Student: The starting design is a 78-residue minibinder with this sequence: QKQKKLKKIILNLLWEIWDFLDDEDDEVVRAFKKQSRRIARAIVKGNPISRKELRAFARRFRRFFGLDFDFDDFLKRQ

Its target is an mRNA interferase from Bacillota: MIENIVRGEIYIADLDPCIGSEQGGIRPVVIIQNNTGNRFSTTTIVAPITTKLGKAYLPTHLVINKRTGIYKKSMILLEQIRIIDKSRLLEKLSILEDQEIDLMDRSLRISVGLN

This is the structural model for those sequences.
Amino acid sequence: MIENIVRGEIYIADLDPCIGSEQGGIRPVVIIQNNTGNRFSTTTIVAPITTKLGKAYLPTHLVINKRTGIYKKSMILLEQIRIIDKSRLLEKLSILEDQEIDLMDRSLRISVGLN
Amino acid sequence: QKQKKLKKIILNLLWEIWDFLDDEDDEVVRAFKKQSRRIARAIVKGNPISRKELRAFARRFRRFFGLDFDFDDFLKRQ
Repeated sequence: MIENIVRGEIYIADLDPCIGSEQGGIRPVVIIQNNTGNRFSTTTIVAPITTKLGKAYLPTHLVINKRTGIYKKSMILLEQIRIIDKSRLLEKLSILEDQEIDLMDRSLRISVGLN
Repeated sequence: QKQKKLKKIILNLLWEIWDFLDDEDDEVVRAFKKQSRRIARAIVKGNPISRKELRAFARRFRRFFGLDFDFDDFLKRQ
């Protein structure tokens, strides 16, 4: 079981089962939960990552370039944040850069209706 | 070390296969998604996955989708 997760890290996760339009399947997720929660809880909060860049642009979408562990240009879906049990995390892939974390924070505020 | 790298390669392969199949919803595709998910869960739990099972999965996937999924490109990126 993966136990030492940090906000901004990217993992392969198993997001199934899911219902309806929820983003499911084996795919990368980024850890968005604060690190106190990451340290002490059996759960964390994630956003899924997709390679389907043809979706309509939303201010809650963050494009990231390919890098070690991320095989092609991808998009974080910050409108689809989800609590998961840590057991859904399969393997660490990568980590966001500081600039990407700043952009993610802006998109998260939009996603949850914060100014 | 070698076991951890092999686990990561297999999980990355399963992600790229799932991504390749993502928008399809026929019986064959659903069967591959189910089997890929079962393999991923077994690897995470540390349960042994036989080499026969992995080879059989890869052979079946190549038979149905081999020209459309670039396994050589995947292997070069590992």

How does the binder sit?

Tutor: Every structure and outcome here is computed, not measured. On binder helix 1, L11 rests against target I12, L90 and E91, and W15 against target I26, P28, I70, Y71 and L93. Further along, D19 hydrogen-bonds to target T51 and Y71, and D22 pairs with target R27. Helix 2 offers R37 and R41 to target D14. Each candidate mutates the best binder so far, the parent, and is compared with it.

Student: What verdict would you give E16->L with W18->L?

Tutor: Unfavourable; predicted binding goes down. In the parent, E16 leans on target Y71, and W18 covers target G25 and I26. The candidate cannot be placed reliably. Leucine may be too small to replace the ring, but either mutation could be responsible.

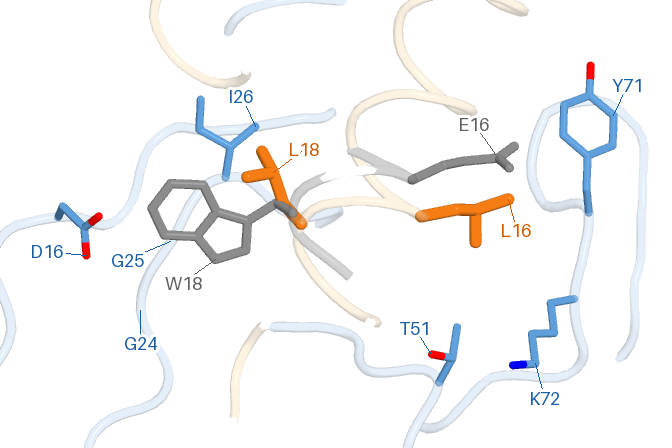
Binder W18->L and E16->L near target G25, I26 and Y71, with old side chains gray, new ones orange and target residues blue. The close-ups each come from a single predicted structure, whose polar contacts are dashed; the text goes by what most predictions agree on, which may be fewer bonds.

Student: In which direction do K8->R and L14->Y push binding?

Tutor: Downward, in the prediction. Binder K8 lies against target E91, while L14 only grazes target I26. Both replacements are bulkier and might crowd the interface, though no dependable pose shows it.

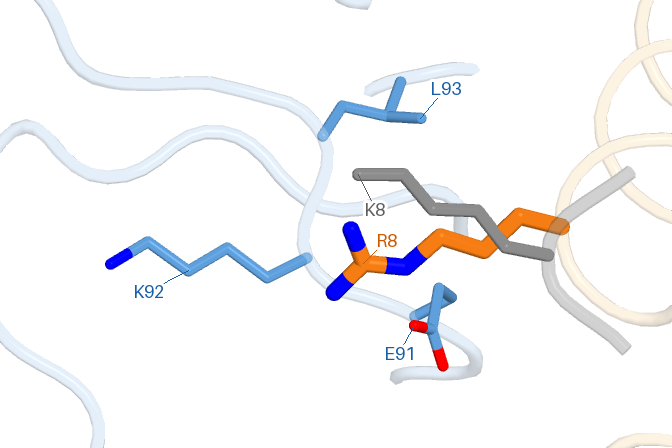
Binder K8->R, laid onto the parent's pose, near target E91, K92 and L93.

Student: What do W18->L and V44->A do to binding?

Tutor: They weaken predicted binding. Both shrink side chains that touch the target, W18 at target G25 and I26, and V44 at target L90. Lost packing is a plausible cause, but the new arrangement is uncertain.

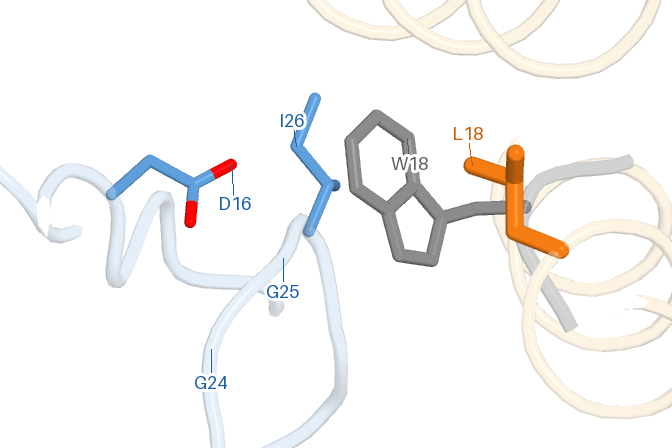
Binder W18->L near target G25 and I26.

Student: Does binding rise after K7->R and R37->Q?

Tutor: No, it is predicted to fall. Binder K7 hardly reaches the target, whereas R37 forms a salt bridge with target D14 and a hydrogen bond to the backbone of target D16. Without a trustworthy pose, I can only suspect the loss of charge beside these acids.

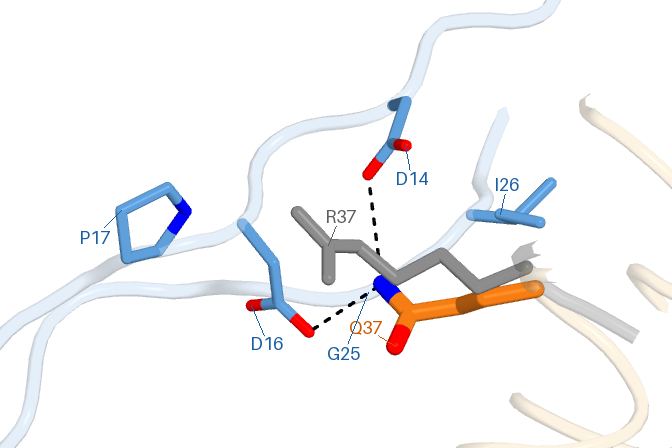
Binder R37->Q near target D14, D16 and I26.

Student: What is your verdict on E16->R with D19->E?

Tutor: Neutral; modelled binding is about flat, and the parent stays. Binder R16 still leans on target Y71. The longer E19 reaches target R27 and hydrogen-bonds with T50, T51 and K52, but binder W15 loses target I26 and L93. The gains and losses may cancel.

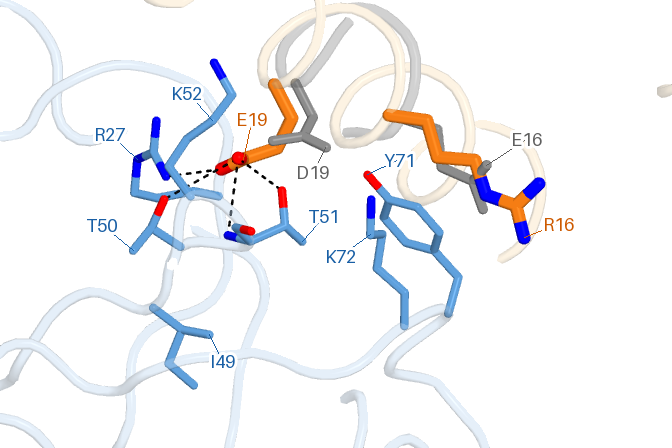
Binder D19->E and E16->R near target R27, T50, T51 and Y71.

Student: Which way do E16->L and R37->N push binding?

Tutor: Downward, as computed. The candidate finds no convincing placement. Short, neutral asparagine cannot reproduce R37's salt bridge to target D14, although replacing E16 beside target Y71 may also cost something.

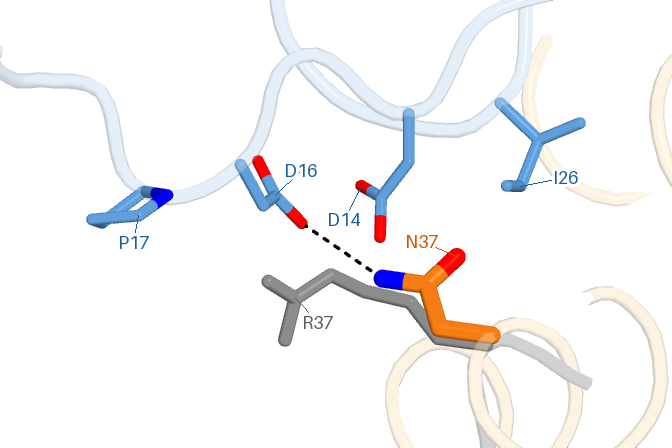
Binder R37->N near target D14, D16 and I26.

Student: What do L11->I and R51->F do?

Tutor: They strengthen predicted binding, and this candidate becomes the parent. Binder I11 only brushes target I12, making less contact than leucine. The pose shifts, however: binder N12 meets target Y71, and W15 trades target I26, I70 and L93 for packing and a backbone hydrogen bond at I49. Binder position 51 has no steady target contact either way. The reseating may explain the gain, but neither mutation can be credited alone.

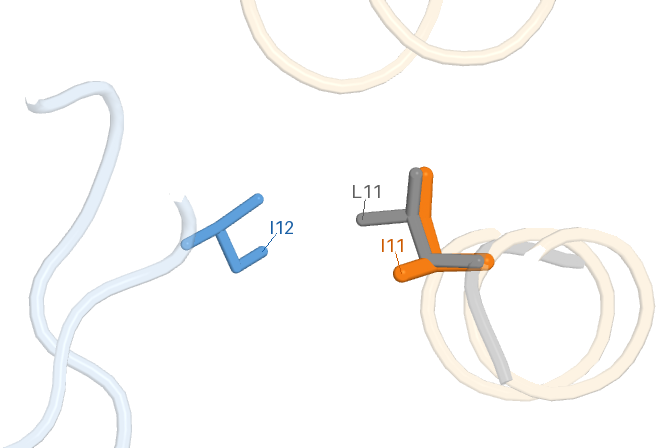
Binder L11->I near target I12, with the old binder laid onto the new pose.

Student: Determine whether binding rises after E16->P and R37->I.

Tutor: No, it falls in the prediction, leaving no reliable pose. In this parent, E16 pairs with target K72, and R37 with target D14 and D16. Both charges disappear, and proline may also distort helix 1.

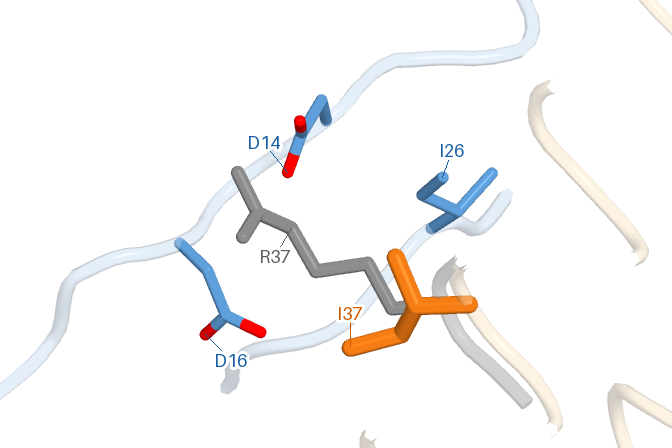
Binder R37->I, laid onto the parent's pose, near target D14, D16 and I26.

Student: How would you judge N12->L with F74->M?

Tutor: Unfavourable; expected binding goes down. Both original residues touch target Y71, which may prefer their amide and aromatic ring. With the new contacts unresolved, that remains a guess.

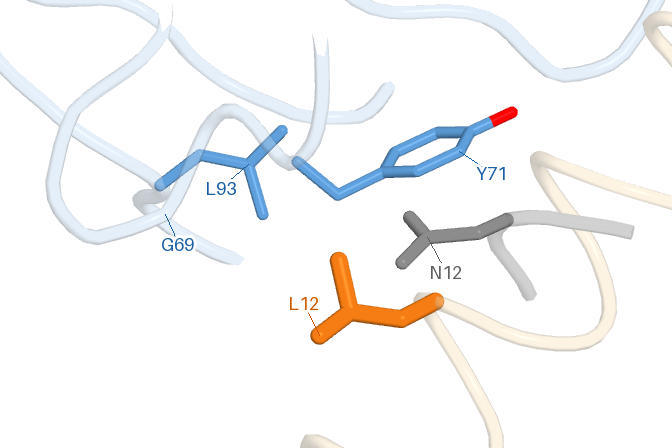
Binder N12->L near target G69, Y71 and L93.

Student: Where do R41->L and V44->A push binding?

Tutor: Far downward, by prediction. Binder R41 bridges to target D14, and V44 sits on target I12 and L90. No credible pose emerges, perhaps because helix 2 loses a charge pair and hydrophobic bulk together.

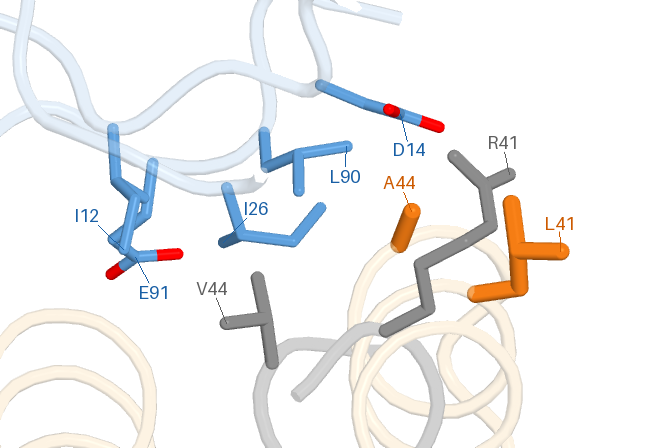
Binder R41->L and V44->A near target I12, D14 and L90.

Student: What do D22->E and A40->I do to binding?

Tutor: They greatly strengthen predicted binding, and both carry forward. The parent's D22 hydrogen-bonds to target Q23; the longer E22 makes a salt bridge with target R27. Binder I40 meets target I26 as alanine does, but offers more nonpolar surface. Either could help. Elsewhere, binder K8 gains target L93 and binder I9 gains target Y71, while W15 loses target I49 and Y71.

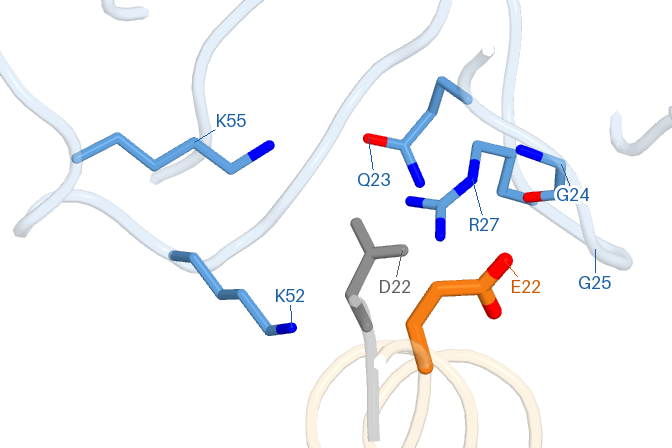
Binder D22->E near target Q23, R27 and K52.

Student: Does binding rise after E22->N and D23->W?

Tutor: No, computed binding falls steeply. Binder E22 pairs with target R27, and D23, in a loop, just reaches target K52. Removing both acids beside these basic residues probably hurts, though the candidate's placement is too uncertain to confirm it.

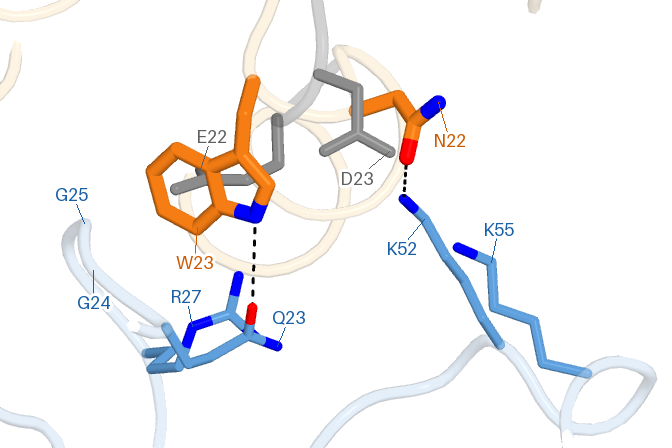
Binder E22->N and D23->W near target R27, K52 and K55.

Student: What verdict would you give K7->R with K8->H?

Tutor: Favourable; predicted binding goes up, making this the parent. Binder R7 keeps the salt bridge to target E91. H8 stays against target L93 but exchanges lysine's hydrogen bond there for bonds to target E91 and the K92 backbone. Binder I11 also gains target L93, and N12 bonds to the backbone of target Y71. Together the mutations seem to seat helix 1 better.

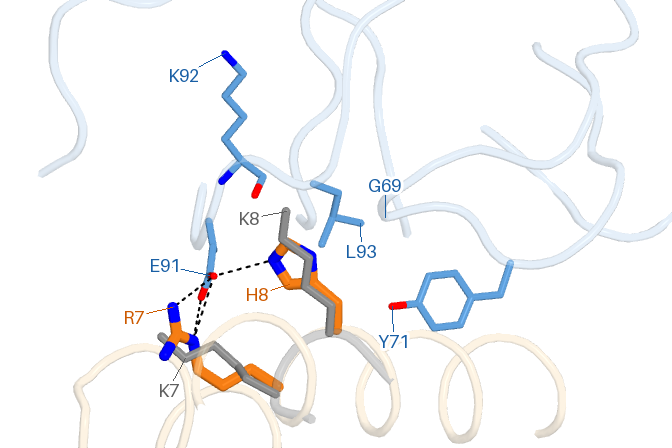
Binder K8->H and K7->R near target E91, K92 and L93.

Student: In which direction do E22->S and R41->Q push binding?

Tutor: Sharply downward, as modelled. The parent's E22 engages target Q23, R27 and K52, while serine holds none of them. Binder Q41 merely skims target D14 and L90, without arginine's salt bridge. Losing charge pairs on both helices likely explains the drop.

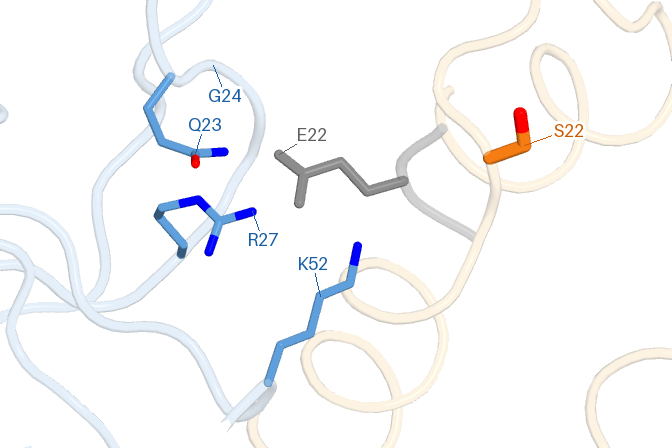
Binder E22->S near target Q23, R27 and K52.

Student: What do D19->E and R77->Q do?

Tutor: Nothing notable; predicted binding holds about steady, so the parent remains. Binder E19 keeps aspartate's bonds to target R27, T50, T51 and K52, suggesting that either acid fits. Binder position 77 makes no lasting target contact before or after.

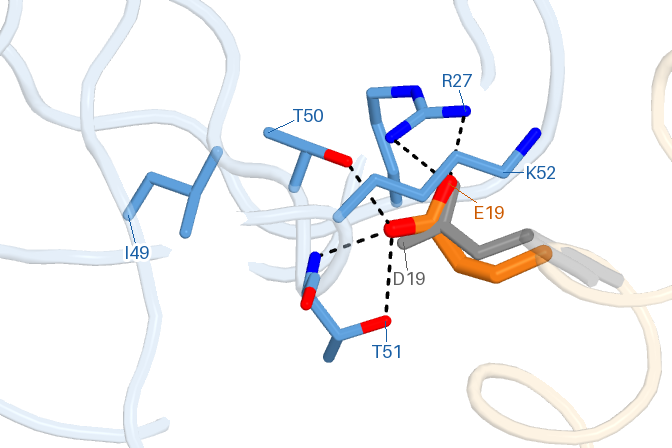
Binder D19->E near target R27, T50, T51 and K52.

Student: Determine whether binding rises after W15->F and D19->E.

Tutor: No, it is expected to fall. Binder F15 retains target R27, P28 and T51 but loses tryptophan's reach to I49, T50 and I70. Since E19 keeps its polar bonds and is tolerated in other candidates, the smaller ring is the likelier cause.

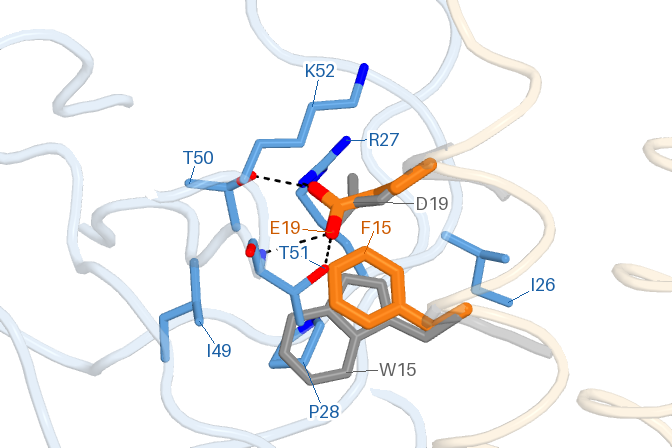
Binder W15->F and D19->E near target R27, P28, I49 and T51.

Student: What is your verdict on N12->F with W15->F?

Tutor: Neutral; computed binding is roughly flat, and neither is kept. Binder F15 again misses target I49 and I70. F12 gives up asparagine's hydrogen bonds to the backbone of target G69 and Y71, but spreads over target T51, I70, Y71 and K72, possibly making up for the smaller ring nearby.

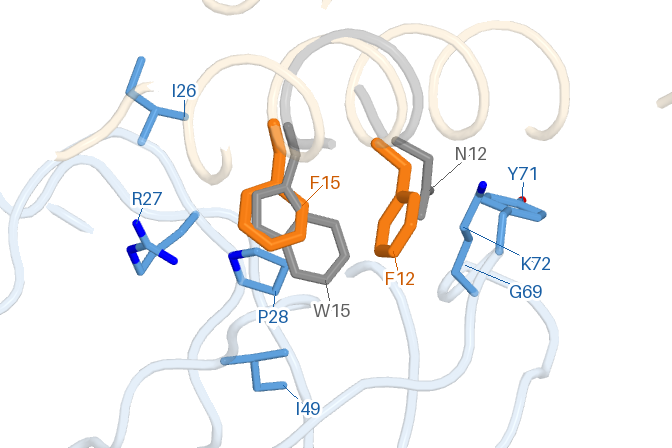
Binder W15->F and N12->F near target P28, I49, Y71 and K72.

Student: Which way do I9->V and N12->F push binding?

Tutor: Far downward, in the prediction. Binder V9 still touches target Y71, and F12 makes the same trade of hydrogen bonds for packing, while W15 loses target I70. Perhaps F12 fits poorly beside tryptophan, or the shorter valine matters. The contacts don't explain so large a drop.

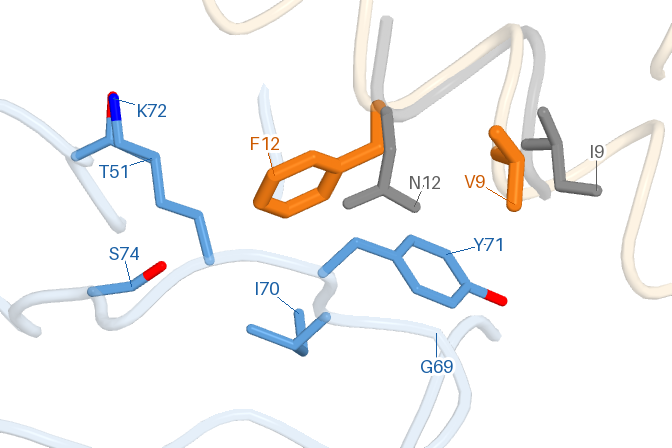
Binder N12->F and I9->V near target G69, I70, Y71 and K72.

Student: Which design is best overall?

Tutor: The one carrying K7->R, K8->H, L11->I, D22->E, A40->I and R51->F. It is predicted to bind far better than the start, with a confidently modelled interface: QKQKKLRHIIINLLWEIWDFLEDEDDEVVRAFKKQSRRIIRAIVKGNPISFKELRAFARRFRRFFGLDFDFDDFLKRQ

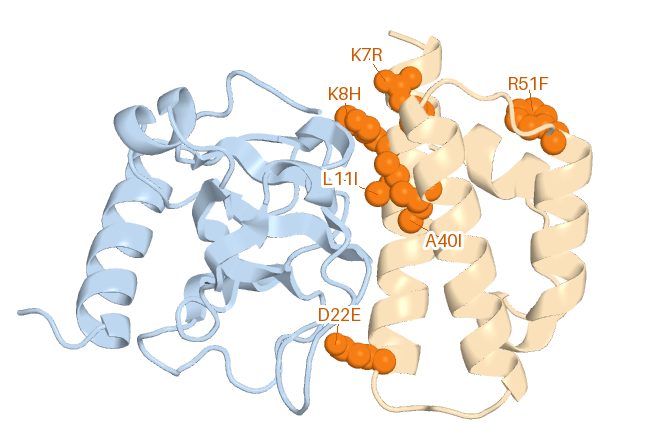
The whole final complex, with the target pale blue, the binder pale orange and side chains that differ from the start as orange spheres.

Student: So what does this target want from a binder?

Tutor: The predictions favor matching its charged patches: binder arginines at 37 and 41 for the acidic patch of target D14 and D16, and binder acids at 19 and 22 for target R27 and K52. Either acid serves at 19, while glutamate at 22 gains in company with isoleucine at 40, which covers target I26.

Along helix 1, they favor tryptophan at 15 against target P28, I49 and I70, and asparagine at 12 for the backbone of target G69 and Y71. Binder R7 and H8 suit target E91, and isoleucines at 9 and 11 meet target Y71 and I12, respectively. All the gains come from paired mutations, so individual credit is uncertain.

They argue against neutralizing those charged anchors, putting proline in helix 1, or shrinking binder W18 and V44. Phenylalanine at binder position 12 or 15 breaks even only in the candidate that has both.